Researcher: A lone tyrosine sits in a helix near the end of our target, a CopG family transcriptional regulator from Cytophagales, and a minibinder lies against it.

The target sequence: MTRTEFINTFNSFPARDRLLIAKQIQTEMADQLFEELDSELPDETISMADIMKEVKAYRNARKKKD

The starting binder: MKKKLSSKELFDYALADNESKVDAVQELIDVAEILKNNPKSGKQIEIAKKLIPMIERIIKVLLTFSDDEEEKKELEALAAKLKKLRAQ

Modelled complex:
Amino acid sequence: MTRTEFINTFNSFPARDRLLIAKQIQTEMADQLFEELDSELPDETISMADIMKEVKAYRNARKKKD
Amino acid sequence: MKKKLSSKELFDYALADNESKVDAVQELIDVAEILKNNPKSGKQIEIAKKLIPMIERIIKVLLTFSDDEEEKKELEALAAKLKKLRAQ
Repeated sequence: MTRTEFINTFNSFPARDRLLIAKQIQTEMADQLFEELDSELPDETISMADIMKEVKAYRNARKKKD
Repeated sequence: MKKKLSSKELFDYALADNESKVDAVQELIDVAEILKNNPKSGKQIEIAKKLIPMIERIIKVLLTFSDDEEEKKELEALAAKLKKLRAQ
């Protein structure tokens, strides 16, 4: 499928469908960019669990202040 | 098993308990600031060092795909705050 053929097909959809399709494409492209950027992160001695524990501790500390 | 850190996973975790993308990013910056300025262990220092570049990646993705000019301005302000925190 050429670019022109894709654009013509896309423009044939109702406006709501075009919006939903565009949002889905954006989401998939954002996920792809995350993967590309994260491949540059160095090896570490810490894990995602370690990081999320600190975020959770912050949330809990804020709740107690209220 | 060794697993790479995921900025997307971190952002999704932050967003789940916040009303907006900007609020989620603000929360992560606040955590990084606390850990950098008041670490209780060497592990917290290492977490802060890694968290900052992960947040930078999150902001870059959000700015790339945002179609909301107010959101972009708020994210740019948070990026500037994070740059200052990194420079400390």

Modeller: That is the target's Y58, at one end of a site spanning two helices and the acidic loop between them. Every structure and binding effect here is a computed estimate, plausible but unmeasured.

Researcher: In the binder's second helix, E27 rests against target Y58 and forms a salt bridge with R59. Should I expect E27Y to leave binding intact, or change it?

Modeller: Leave it intact, by the prediction. The new tyrosine contacts target V55, Y58, R59 and R62 and hydrogen-bonds to the V55 backbone. That may just offset losing the salt bridge and the hydrogen bonds from binder Y13 and D30.

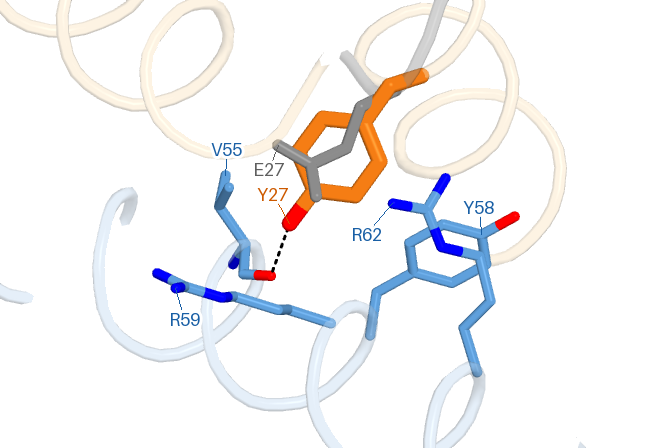
E27Y, with the old side chain gray, the new one orange, and target V55, Y58, R59 and R62 blue. Dashes in these pictures mark polar contacts in a single prediction; the text follows the consensus of the predictions, so the two can differ.

Researcher: Binder K60, in the third helix, only grazes target L37. Your verdict on K60I: tighter, looser or the same?

Modeller: Tighter, as modelled. Isoleucine settles against L37, and a branched hydrocarbon probably suits that greasy neighbour better than a flexible, charged lysine does. K60I is carried forward.

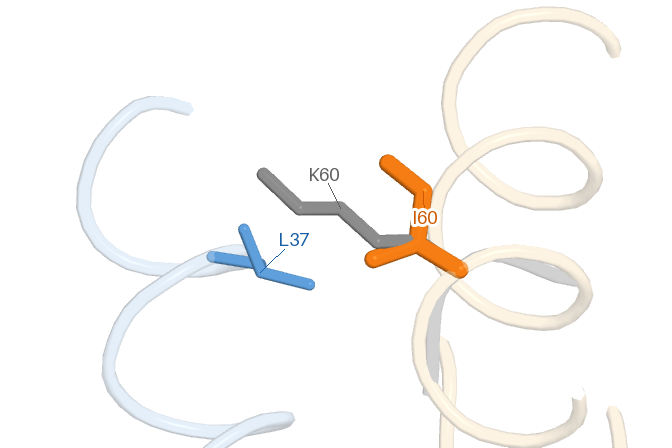
K60I beside target L37.

Researcher: With that in place, binder E27 still meets target Y58 and R59. Is E27Y likely to make this version stickier?

Modeller: No, likely unchanged from the best design so far. The ring makes the same contacts as before, apparently another even trade for the salt bridge.

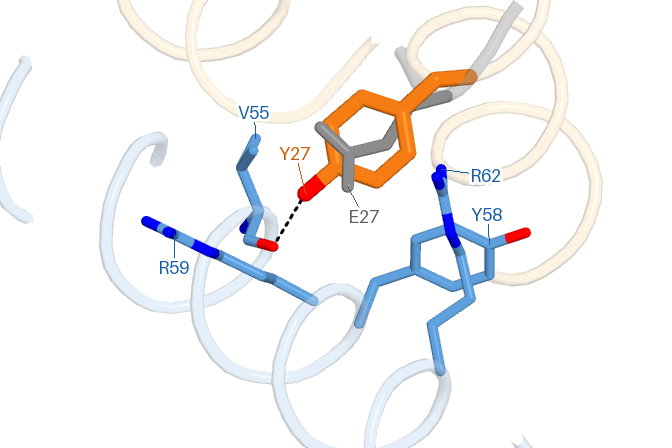
E27Y among target V55, Y58, R59 and R62.

Researcher: S6, in the binder's opening loop, brushes target D38 and M48. Estimate whether S6F improves, impairs or maintains binding.

Modeller: Likely maintains it. Phenylalanine lies against target E44 and M48, and its backbone hydrogen-bonds to D38, while binder L28 loses touch with target V55. The added contacts bring no evident benefit.

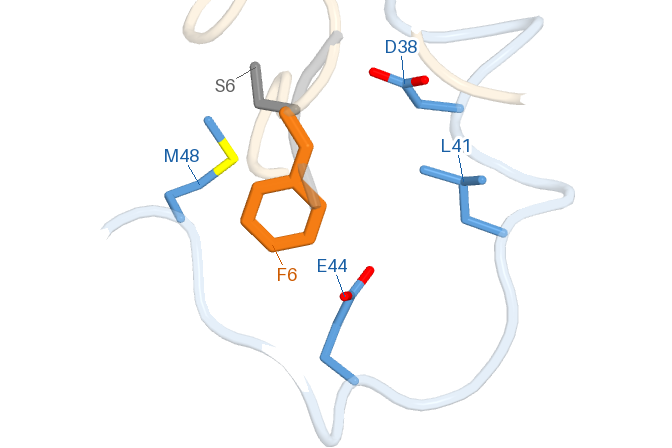
S6F with target D38, L41, E44 and M48.

Researcher: Y13, in the binder's first helix, touches target M52, V55 and R59, with a backbone hydrogen bond to R59. What does Y13K do to binding?

Modeller: Nothing notable; predicted binding holds steady. Lysine contacts target M48 and M52, giving up V55 and R59. New contacts elsewhere, such as binder L10 with target M48, may compensate.

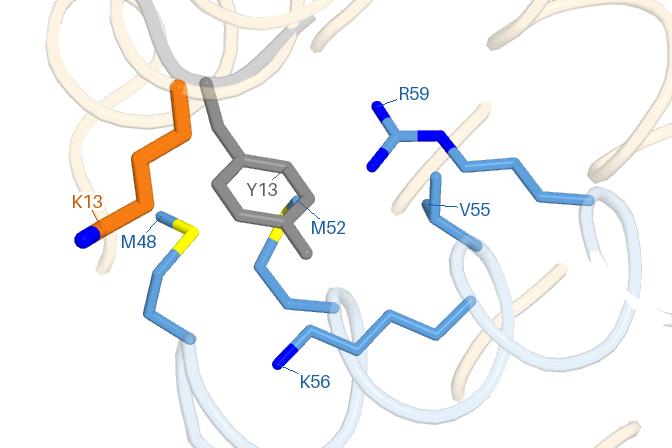
Y13K with target M48, M52, V55, K56 and R59.

Researcher: I only have budget for variants that improve binding. Does K4R qualify? That binder loop lysine skims target D38 and S39.

Modeller: It doesn't; computed binding is flat. Arginine keeps the charge and only just reaches target M48, so one marginal contact seems to replace another.

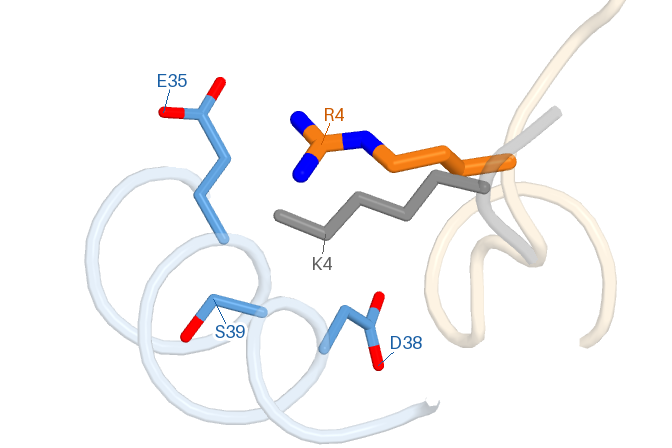
K4R near target E35, D38 and S39.

Researcher: Binder E9 lightly touches target M48 and M52, while binder K43 meets target I46 and forms a salt bridge with D50. Would E9D with K43Q change binding or leave it intact?

Modeller: The pair is expected to leave it intact. Both new side chains sit at the fringe of the same partners, and the salt bridge disappears. Perhaps that bridge is worth little, though neither substitution appears alone.

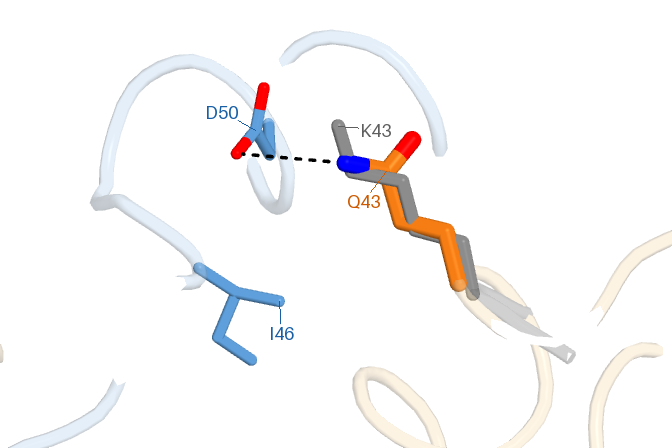
K43Q beside target I46 and D50.

Researcher: Binder V31, in the second helix, lies against target E54, V55 and Y58, and binder Y13 against target M52, V55 and R59. Is Y13K with V31I tighter, looser or the same?

Modeller: The same, in the prediction. Lysine retains only M52, and isoleucine retains V55 and Y58. Binder D30 also loses its hydrogen bond to target Y58, suggesting that this patch tolerates some thinning of its contacts.

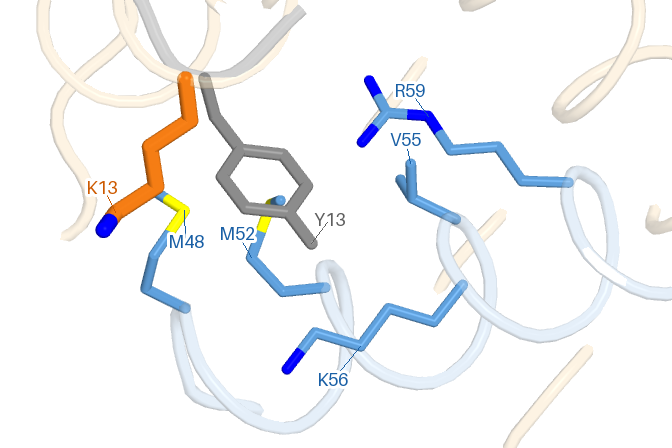
Y13K alongside target M48, M52, V55, K56 and R59.

Researcher: E27K reverses the charge of the binder glutamate that touches target Y58 and pairs with R59. Is that likely to be stickier?

Modeller: No, likely unchanged. Lysine keeps the Y58 contact but loses the salt bridge and sits near the target's positive R62. Water may screen the charges enough to make this harmless.

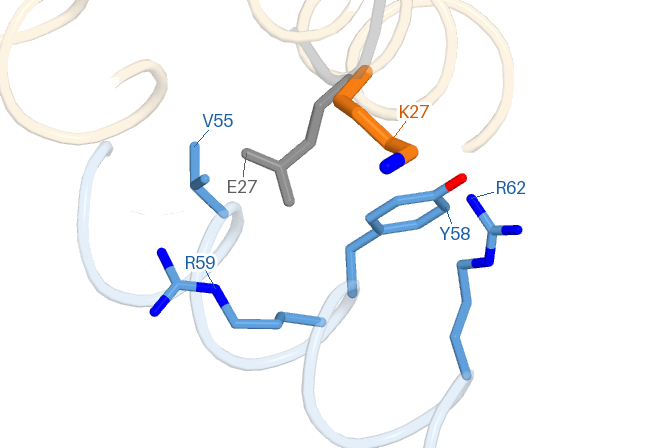
E27K with target V55, Y58, R59 and R62.

Researcher: And E27W, replacing that same partner of target Y58 and R59? Would it improve, impair or maintain binding?

Modeller: Likely maintain it. Tryptophan covers target V55, Y58 and R59, without the salt bridge. Since glutamate, tyrosine, lysine and tryptophan fare alike, binder position 27 seems to have little chemical preference.

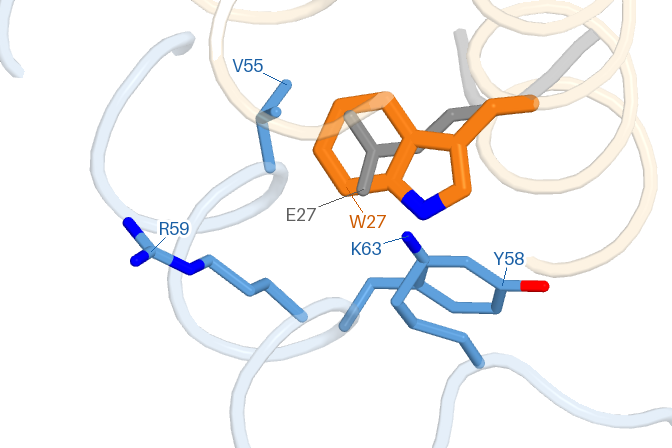
E27W with target V55, Y58, R59 and K63.

Researcher: L5, in the binder's opening loop, leans on target S47 and M48. What does L5I do?

Modeller: Modelled binding holds steady. Isoleucine keeps both partners, as seems reasonable for a hydrophobic side chain of the same size.

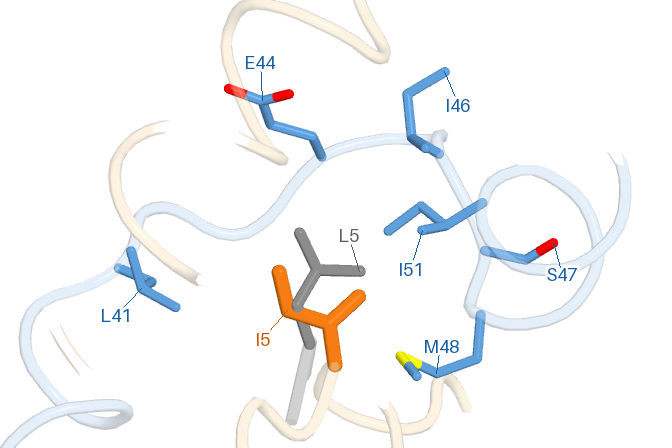
L5I amid target L41, E44, I46, S47, M48 and I51.

Researcher: Binder K50, in the third helix, contacts I46 in the target's loop and forms a salt bridge with E44. Does K50A earn a place in my budget?

Modeller: It does; predicted binding goes up sharply. Alanine itself scarcely reaches I46, but binder K2 now meets target D43, and binder K3 touches target S47 and forms a backbone-to-backbone hydrogen bond with E44. Removing the long lysine may let the binder's opening segment settle along the target's loop. K50A joins K60I in the best design so far.

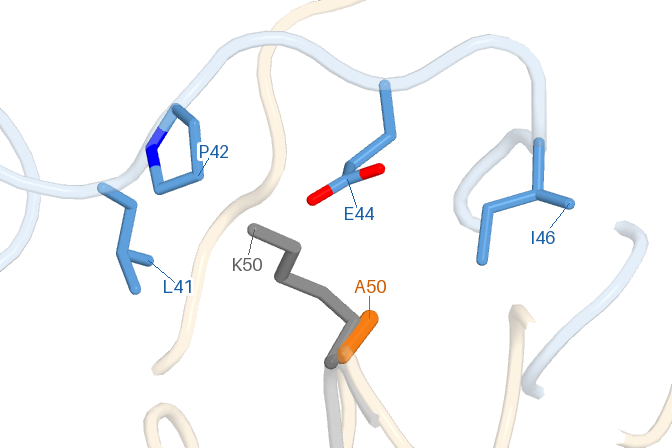
K50A beside target L41, P42, E44 and I46.

Researcher: Binder I47, also in the third helix, nestles among target I46, D50, I51 and E54. Binder E27 touches target Y58 and now pairs with both R59 and R62. Should E27D with I47H leave binding intact, or change it?

Modeller: Change it, much for the worse, the prediction says. Aspartate keeps both salt bridges. Histidine hydrogen-bonds to target E54 but loses I51, and the binder's opening segment loses contacts with target D43 and E44. Given the tolerance at position 27, I suspect the histidine, but this variant cannot separate the two.

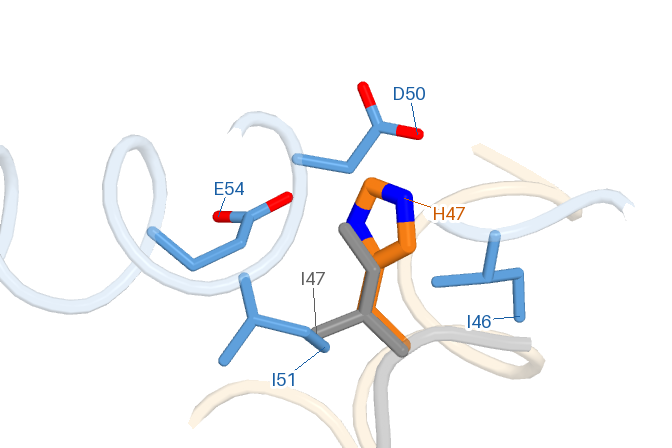
I47H among target I46, D50, I51 and E54.

Researcher: Take I47N alone, replacing the isoleucine among those same target residues. Tighter, looser or the same?

Modeller: Looser than the best design so far, as computed. Asparagine hydrogen-bonds to target E54 but gives up I46, D50 and I51, and the opening segment again loses its contacts with target D43 and E44. A polar bond seems a poor replacement for hydrophobic contact here, so binder I47 stays.

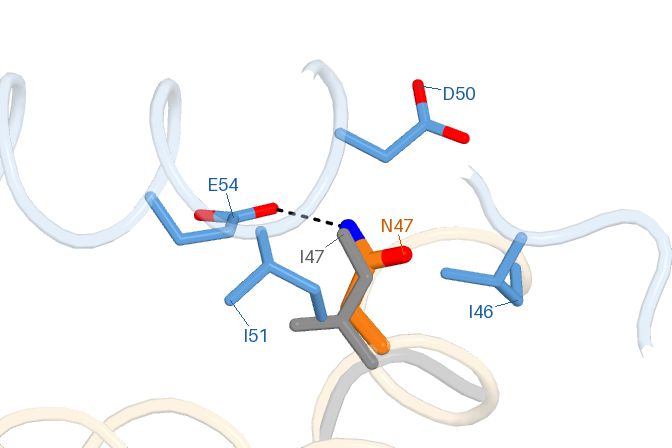
I47N among target I46, D50, I51 and E54.

Researcher: N18, in a binder loop, makes glancing contact with target R59. Is N18E likely to be stickier?

Modeller: No, likely unchanged. Glutamate merely brushes target R62, probably too loosely for the opposite charges to matter.

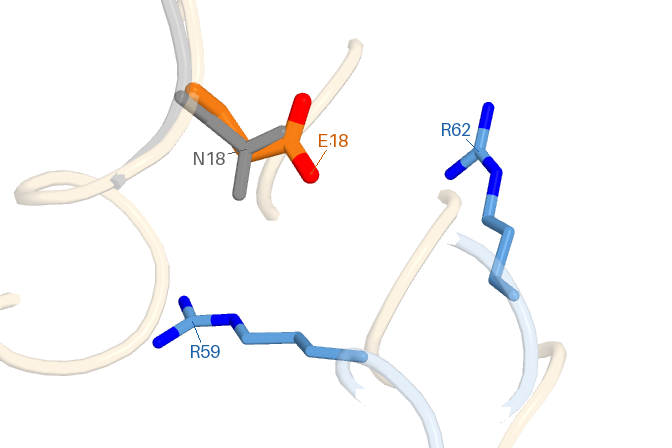
N18E near target R59 and R62.

Researcher: Binder K3 touches target S47 and bonds to the E44 backbone, while binder D17, in the first helix, has a salt bridge to target R59. What is your estimate for K3V with D17W?

Modeller: Likely improves binding. Valine preserves the lysine's contacts, and tryptophan trades the salt bridge for contact with target R59 and K63. Binder K2 also gains target T45, and binder K4 hydrogen-bonds to the backbone of target L41. Valine may favor an extended backbone, and the broad ring may suit those long basic side chains, but neither can take the credit alone. Both are kept.

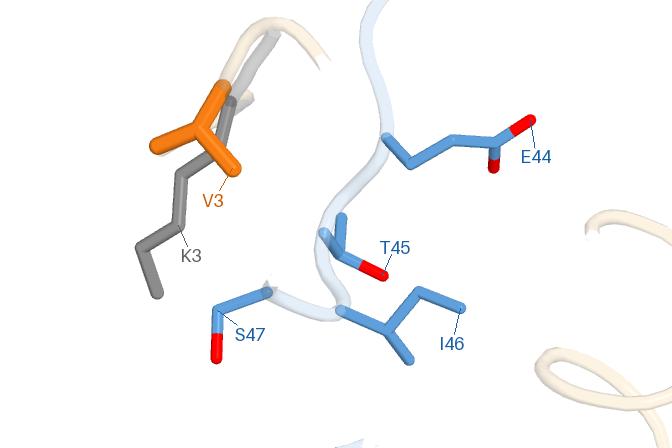
K3V with target E44, T45, I46 and S47.

Researcher: Which design is best overall?

Modeller: The one carrying K3V, D17W, K50A and K60I. It is predicted to bind far better than the start, with a confidently modelled interface.

Its sequence: MKVKLSSKELFDYALAWNESKVDAVQELIDVAEILKNNPKSGKQIEIAKALIPMIERIIIVLLTFSDDEEEKKELEALAAKLKKLRAQ

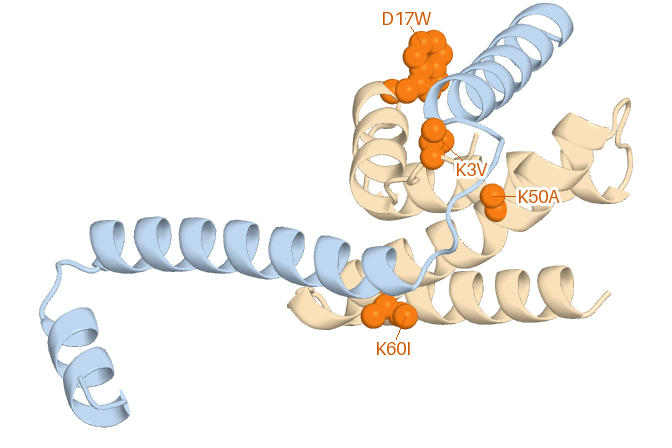
The whole final complex, with the target pale blue, the binder pale orange and the side chains that differ from the start as orange spheres.

Researcher: So what does this target want from a binder?

Modeller: The predictions favor a hydrophobic face on the binder's third helix, with isoleucine at 47 against target I46 and I51, and at 60 against target L37. Binder M54, I58, V61 and F65 fill out that face, though no variant probes them. They also favor a small residue at binder position 50, with the opening segment lying along the target's loop, and valine at 3 together with tryptophan at 17.

Near target Y58, binder position 27 accepts varied side chains without predicted gain. The main things to avoid appear to be a polar residue at binder position 47 and the long lysine at 50, even though each can make an attractive-looking hydrogen bond or salt bridge.